The starting design was a 78-residue minibinder that laid two helices against its target, an Rrf2 family transcriptional regulator from Coriobacteriia.

Starting binder: SSESEEEENENFRNVLRYLIRLVQRQMRPLIKRMRKVKKRMKEGNSEEAQQELQALKLAMKLMMEFYKDLVEQLKRLS

Target: MKITRRTDYAIHLIADLAEQPDACLGLRLLADSHGVTYAFARTVQQGLLKSGIIQASRGINGGIKLAKSLESITLLEVFEAAQNPLDEAFGTKDFPWCKCNDDSCMSEGLWASVRQSMHDSLIKTTMKDLLKRRG

The predicted pose of the binder on its target:
């Protein structure tokens, strides 16, 4: 299982916005603080906007902020918003289990069950559970 | 600055630790089921039991590779 650079930055961005939930923060300043290019940060921002994790405001005091609380943001949502699909996160492309075309294939059914169990865990885990910072 | 980067790395470590625990929780029932299938094979060999054991071995191999990759990522942040 490999966590992508986009997912890593998405987590950092969400953590920053959670520190100031009522403020709209500028993406360029946030990107600079994490040592990433503005272009890379915009790519991650677009995914988070499309998923409804963050929202944007226009104008002089514009910027981005969380669209919902950390307890409403699942870890699965963050993976999908960062374009880190569950199959790529688990690395199944590199290590295929079985390529049989039989619907009764035990190996495929077992893997589907394991994937579903992990998926169910990821939808129950929120960013509030993982970003327990005391500061 | 560097203090903010260490706090951000700690958040990422927490995600990695959670995923490691999740993978470990998936491996436990697979190990138990492999032991049961091996007992059935010793009592009487069946094609169904052999196929089930092979599927469980593949699932365990994948889970062990997930675990290894996550631990490697966590070590790089330490």
């Amino acid at each position: 299982m490999k966590i992508t650079r986009r997912t890593d930055y998405a987590i950092h961005l969400i953590a920053d916005l959670a520190e100031q939930p009522d403020a709209c923060l500028g993406l360029r300043l946030l990107a600079d603080s994490h040592g990433v290019t503005y272009a890379f940060a915009r790519t991650v921002q677009q995914g988070l906007l499309k998923s409804g994790i963050i929202q944007a405001s226009r104008g002089i005091n514009g910027g981005i902020k969380l669209a919902k609380s950390l307890e409403s943001i699942t870890l699965l949502e963050v993976f999908e918003a960062a374009q880190n699909p569950l199959d790529e996160a688990f690395g199944t492309k590199d290590f295929p289990w079985c390529k049989c075309n039989d619907d009764s294939c035990m190996s495929e059914g077992l893997w589907a069950s394991v994937r579903q169990s992990m998926h169910d865990s990821l939808i129950k885990t929120t960013m509030k559970d993982l970003l327990k910072r005391r500061g | 600055s560097s203090e903010s980067e260490e706090e951000e790395n700690e958040n990422f470590r927490n995600v990695l630790r959670y995923l490691i625990r999740l993978v470990q929780r998936q491996m436990r029932p697979l190990i138990k089921r492999m032991r049961k299938v091996k007992k059935r094979m010793k009592e009487g060999n069946s094609e169904e039991a052999q196929q089930e054991l092979q599927a469980l071995k593949l699932a365990m191999k994948l889970m062990m590779e997930f675990y290894k990759d996550l631990v490697e990522q966590l070590k790089r942040l330490s």

All structures and binding effects described here were computed, and none was measured.

On the binder's first helix, F12, V15, L19 and L22 covered a largely nonpolar surface including target I3, I11, F79, L122 and L130. Binder Y18 lay against target L75 and hydrogen-bonded to target T125 and the backbone of target S121. On the second helix, L58, A59, L62, M63 and F66 met the target's aromatic F90, F95, W97 and W111. Below, residues belong to the binder unless labelled as the target's, and "the parent" means the best design so far.

With E7V+V15P+Y18V, the binder's engagement was predicted to be greatly impaired, and no reliable pose emerged. E7 had lacked a steady partner, but V15 and Y18 had both touched target L130. Proline can disrupt a helix and valine lacks tyrosine's reach and hydroxyl, so either could have contributed.

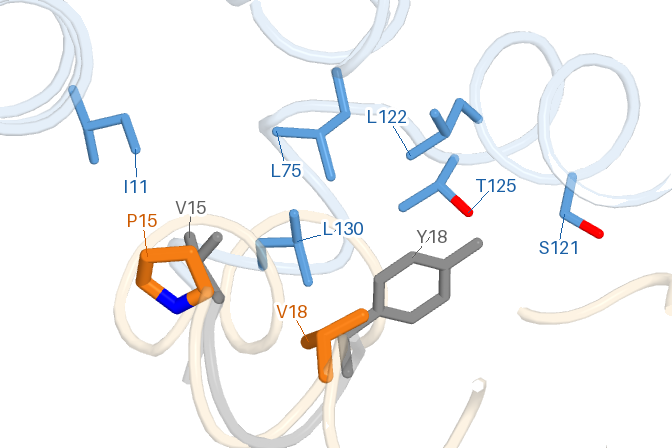
Y18V and V15P are overlaid on the parent's pose near target I11, L75 and L130, with old side chains gray, new ones orange and target residues blue. These views use one predicted model apiece and draw its polar contacts as dashes; the text follows the consensus of the predictions, so the two can differ.

For N11Q+D69P, the modelled consequence was worse binding, again without a dependable pose. N11 had rested on target L131, and D69 had hydrogen-bonded to the backbone of target M1. Proline cannot supply that bond and may have distorted the helix.

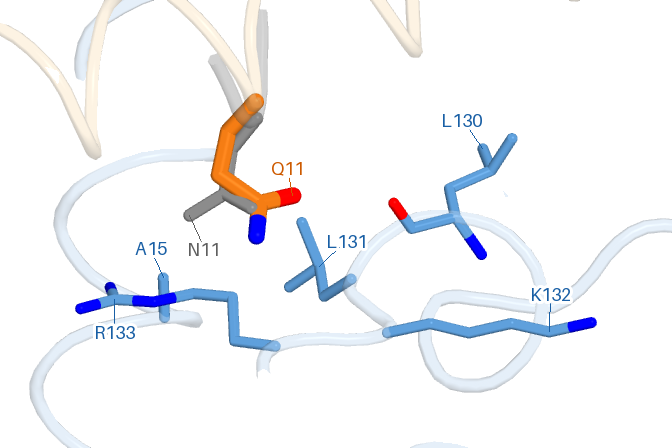
N11Q is overlaid on the parent's pose beside target L131 and K132.

L19I outperformed the parent in predicted binding and was carried forward. Isoleucine kept leucine's contact with target F79 but lost target I3, while M63 left target V114. These losses did not explain the gain.

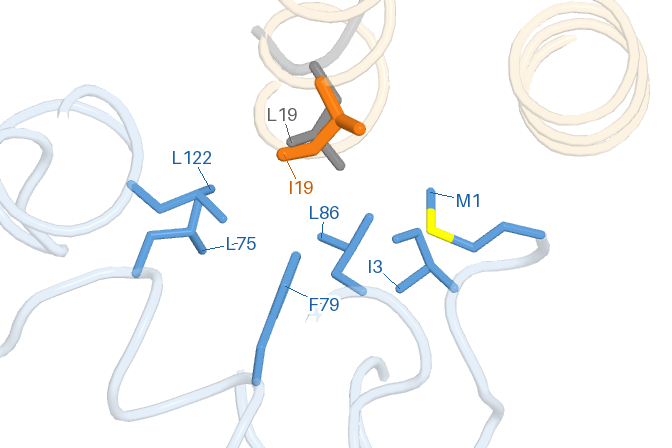
L19I is shown near target I3, L75 and F79.

Taking on E52R+Q73K was expected to weaken engagement. Position 52 lost target M106, and position 73 traded target K2 and I3 for a hydrogen bond to target S113. The binder sat differently, so the effect went beyond two local contacts.

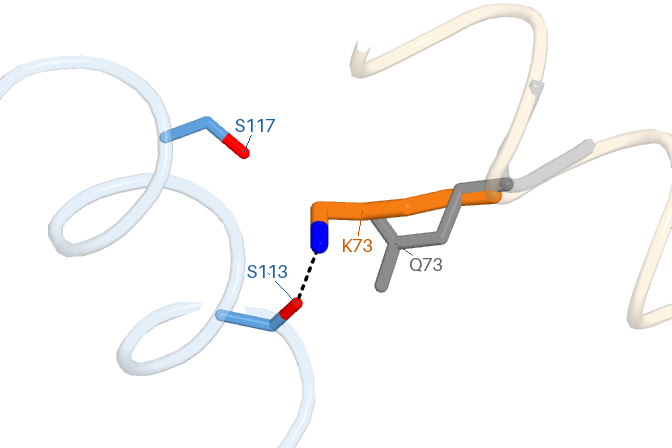
Q73K appears beside target S113 and S117, with the old binder laid onto the new pose.

The consequence of Y18F+L30M+E65L was much worse predicted binding, with no trustworthy placement. L30 had touched target L110, and E65 had only grazed target M1. Removing Y18's hydrogen-bonding hydroxyl was a plausible cause, though it was never tested alone.

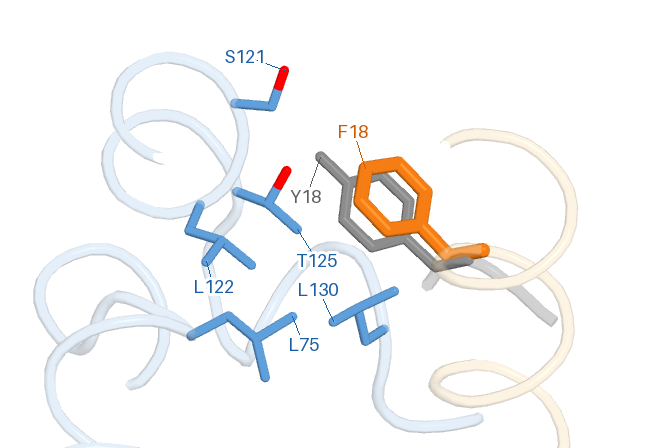
Y18F is overlaid on the parent's pose near target S121 and T125.

E8S+F66M surpassed the parent in the predictions and replaced it. Serine stayed against target H12, giving up a hydrogen bond but removing a negative charge near target D16. Flexible methionine kept target M1 and F90 and also reached target L86. Reduced repulsion, closer packing or both may have helped.

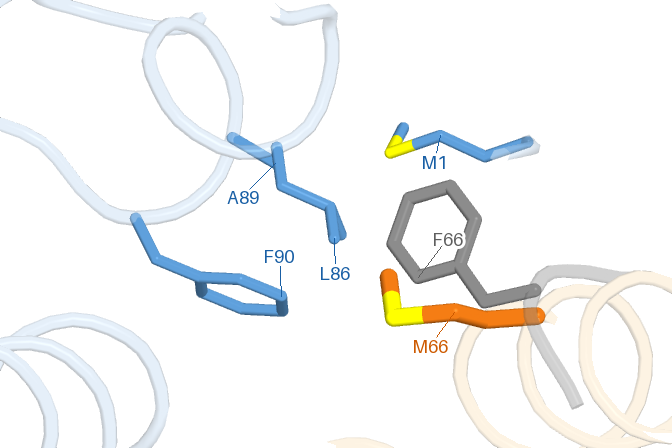
F66M is shown with target M1, L86 and F90.

With E10R+Q73N, engagement was predicted to fall sharply, and the pose became uncertain. E10 had no steady contact, whereas Q73 had hydrogen-bonded to the backbone of target I3. Asparagine carries the same amide on a shorter arm and perhaps could not reach.

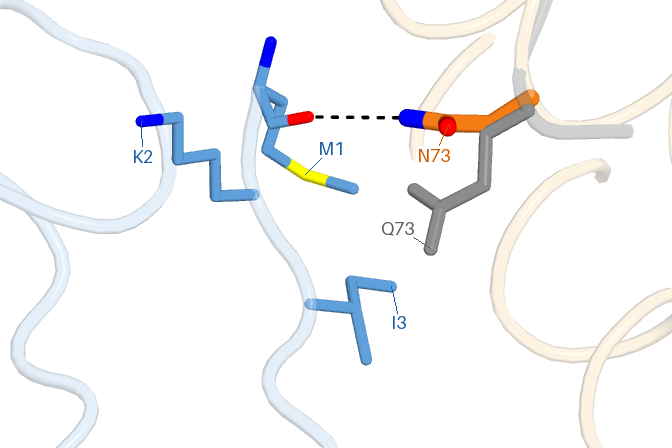
Q73N is shown beside target M1, K2 and I3.

For N14W+A59G, computed binding worsened. Asparagine had only brushed target L130, while tryptophan lay against target T125, L130 and R133, but neighbouring N11, F12 and V15 each lost a contact. Glycine gave up alanine's packing against target L110. The large ring may have displaced its neighbours, or glycine may have loosened the second helix.

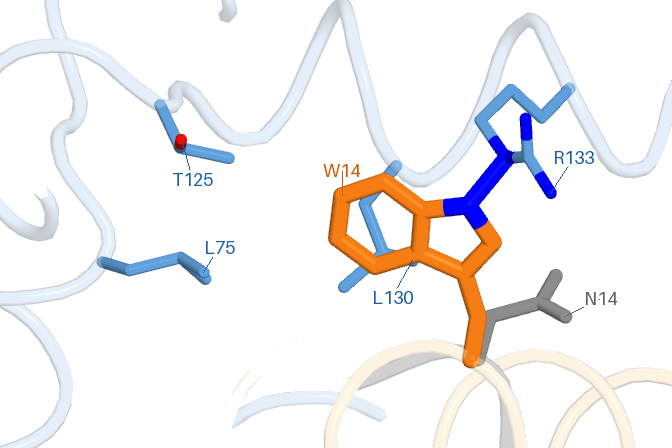
N14W is shown near target T125, L130 and R133.

Q73E underperformed the parent in predicted binding. Glutamate lost the packing against target K2 and I3 and the backbone hydrogen bond to the latter, possibly because its side chain, unlike glutamine's, cannot donate one.

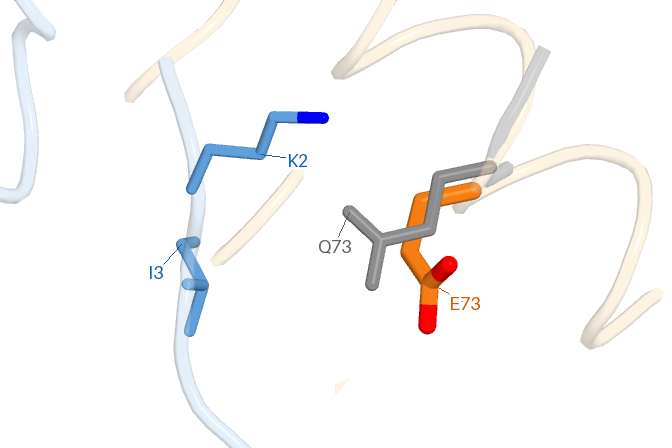
Q73E appears with target K2 and I3.

On taking L62Y, the binder was expected to engage about as well as before. Tyrosine kept target W111 and exchanged target W97 for F95, apparently an even trade of aromatic partners. The parent stayed.

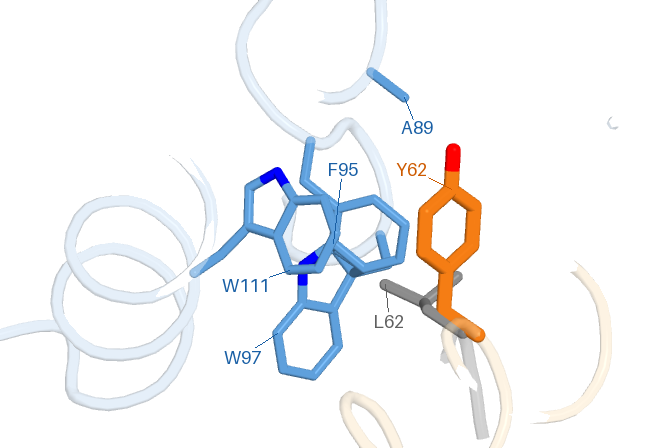
L62Y is shown among target F95, W97 and W111.

With L62K, modelled binding also held, and the parent was again retained. Lysine touched target F95 in place of target W97 and W111. Its long hydrocarbon stem may have stood in for leucine, suggesting a position open enough to tolerate a charged tip.

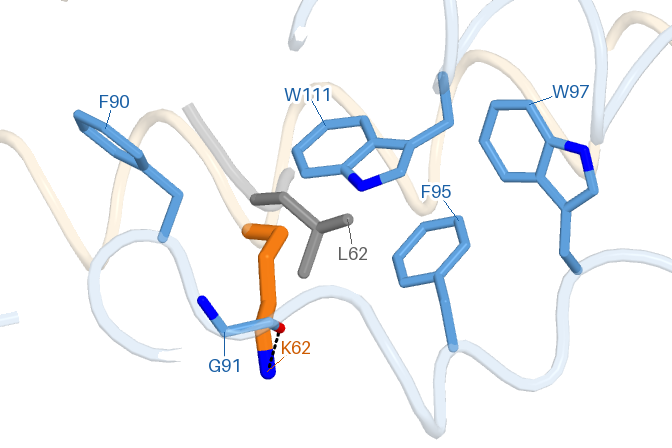
L62K is shown near target F95, W97 and W111.

F12M+L58P+A59V beat the parent in the predictions, and all three changes were kept. M12 retained phenylalanine's contacts and added target H12. Where alanine had touched only target L110, valine also reached target W97, S107 and W111, plausibly filling spare room. P58 stayed on target W97, a reminder that a helix can sometimes accommodate proline. No single change could be credited.

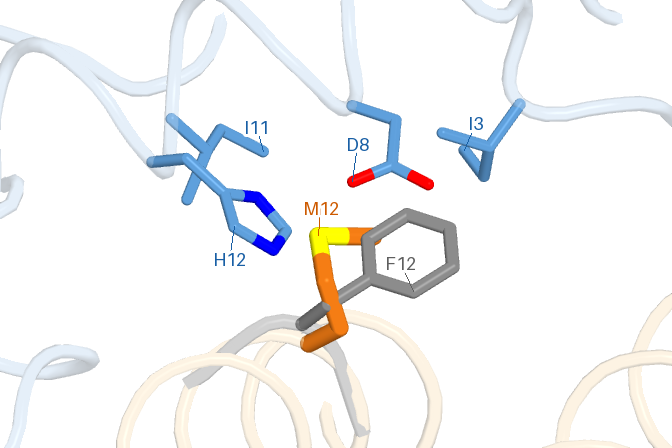
F12M is shown with target I3, D8, I11 and H12.

Adding N11D+L62K+M63L was predicted to preserve engagement, and the variant was not adopted. D11 exchanged a hydrogen bond to the backbone of target K132 for a salt bridge with target R134. K62 kept target W111 and traded target T92 and W97 for F95, while L63 reproduced methionine's contacts. Gains and losses may have cancelled.

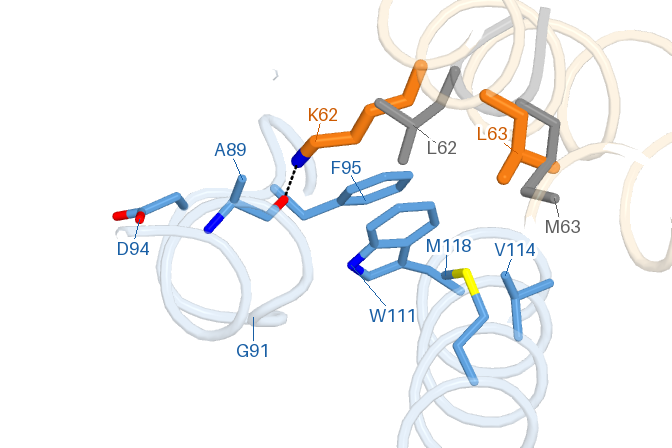
L62K and M63L appear near target F95, W111 and V114.

For I19L+Q73E, computed binding improved, making this the new parent. L19 kept target M1 and exchanged target L75 and F79 for I3. E73 lost glutamine's hydrogen bonds and sat near the like-charged target D8. Elsewhere, Y18 gained a hydrogen bond to target S121, and M66 formed a backbone-to-backbone bond with target M1. Both L19 and E73 had been disfavored earlier, so the intervening changes may have altered how they fitted.

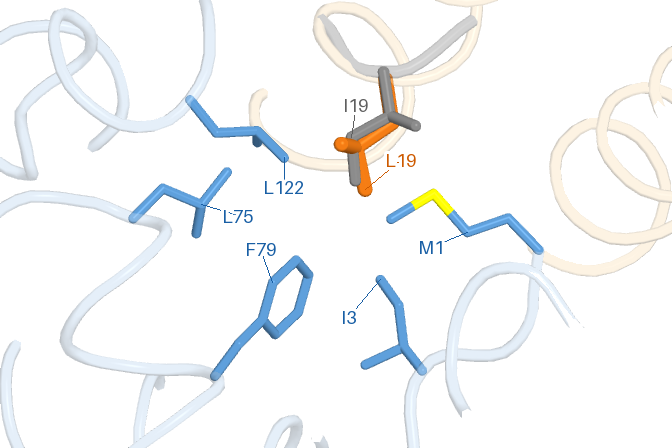
I19L is shown with target M1, I3, L75 and F79.

L62A+M63R fell far below the parent in predicted binding. Alanine kept only target W111, abandoning target T92, F95 and W97. Arginine hydrogen-bonded to the backbone of target F90 but lost target M118. An unfilled space, a charge in nonpolar surroundings or both probably outweighed the new bond.

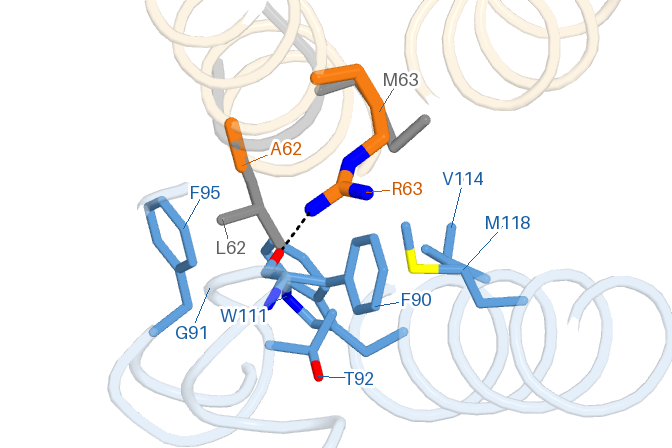
L62A and M63R are shown near target F90, F95, W111 and M118.

With M12H+Y18W+M66S, engagement was expected to decline. Histidine traded packing against target I11 and H12 for a hydrogen bond to target D8. Tryptophan touched more residues but lost the hydrogen bonds to target S121, and serine no longer reached target W111 or M118. Any of these losses could have mattered.

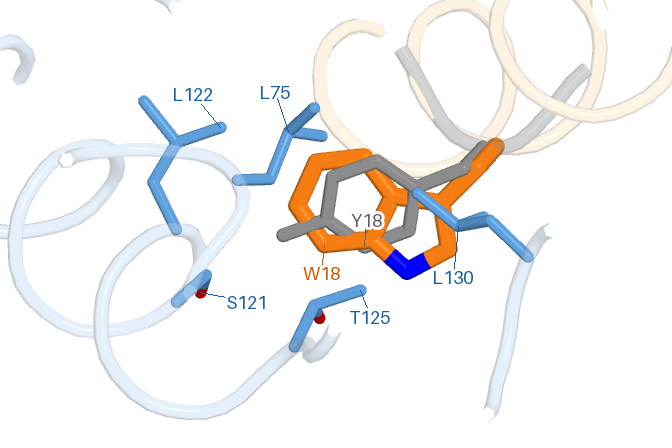
Y18W is shown among target L75, S121, T125 and L130.

For E3Q+E10K+P58N, modelled binding held, leaving the parent in place. Q3 lost a salt bridge to target R134, and K10 lost a glancing contact with target K132. N58 stayed on target W97 and hydrogen-bonded to target S107, perhaps making up for the bond that A55 lost there.

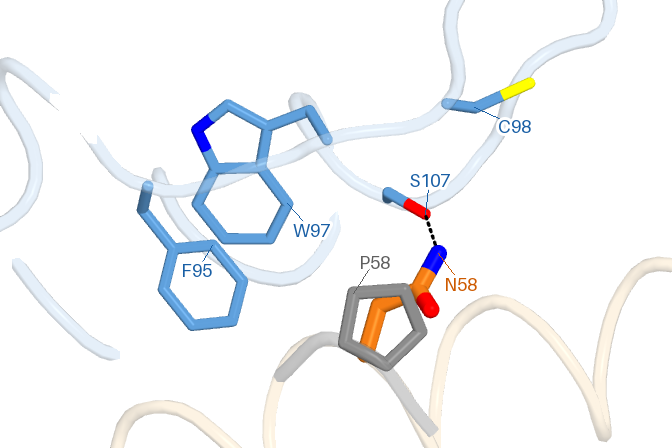
P58N appears beside target W97 and S107.

N14R roughly matched the parent in the predictions and was not kept. Arginine preserved the hydrogen bond to the backbone of target L130 and added packing along target L130, L131 and K132, without evident benefit.

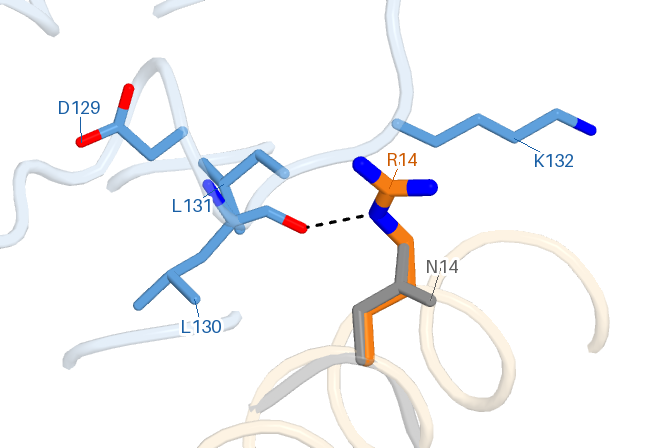
N14R is shown alongside target L130, L131 and K132.

The best design was therefore the parent established by I19L+Q73E. It differed from the start by E8S+F12M+L58P+A59V+F66M+Q73E and was predicted to bind far better, with a confidently modelled interface.

Final binder: SSESEEESNENMRNVLRYLIRLVQRQMRPLIKRMRKVKKRMKEGNSEEAQQELQALKPVMKLMMEMYKDLVEELKRLS

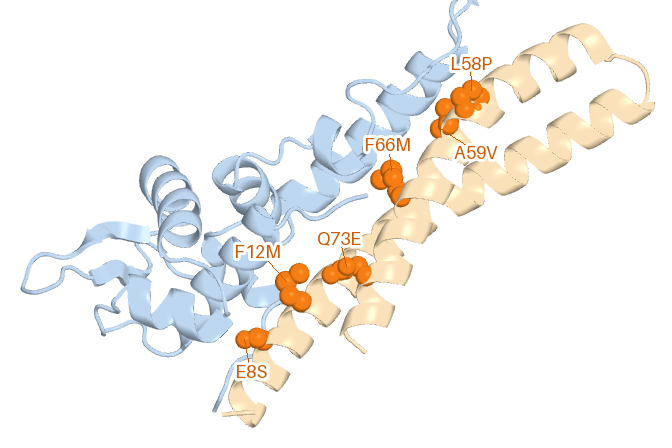
The final complex is shown with the target pale blue, the binder pale orange and the side chains that differ from the start as orange spheres.

Against this target, the predictions favored two nonpolar helical faces edged with hydrogen bonds. On the first helix, that meant hydrophobic side chains at 12, 15, 16, 19 and 22, with leucine or isoleucine at 19 depending on context. It also meant tyrosine at 18, bonding to target S121 and T125. Every variant replacing it fared worse, although each carried other changes. On the second helix, the favored set was valine at 59, a side chain of at least leucine's size at 62, methionine or leucine at 63 and methionine at 66, covering the target's aromatic cluster and nearby helix, with D69 holding target M1 and K2.

The predictions tolerated several polar swaps at 3, 11 and 14, while position 73 was sensitive and depended on its background. They disfavored variants with proline at 15 or 69, very small side chains at 62 or 66, glycine at 59 or arginine at 63. Those warnings all came from combined changes, so each was a suspected liability rather than an isolated cause.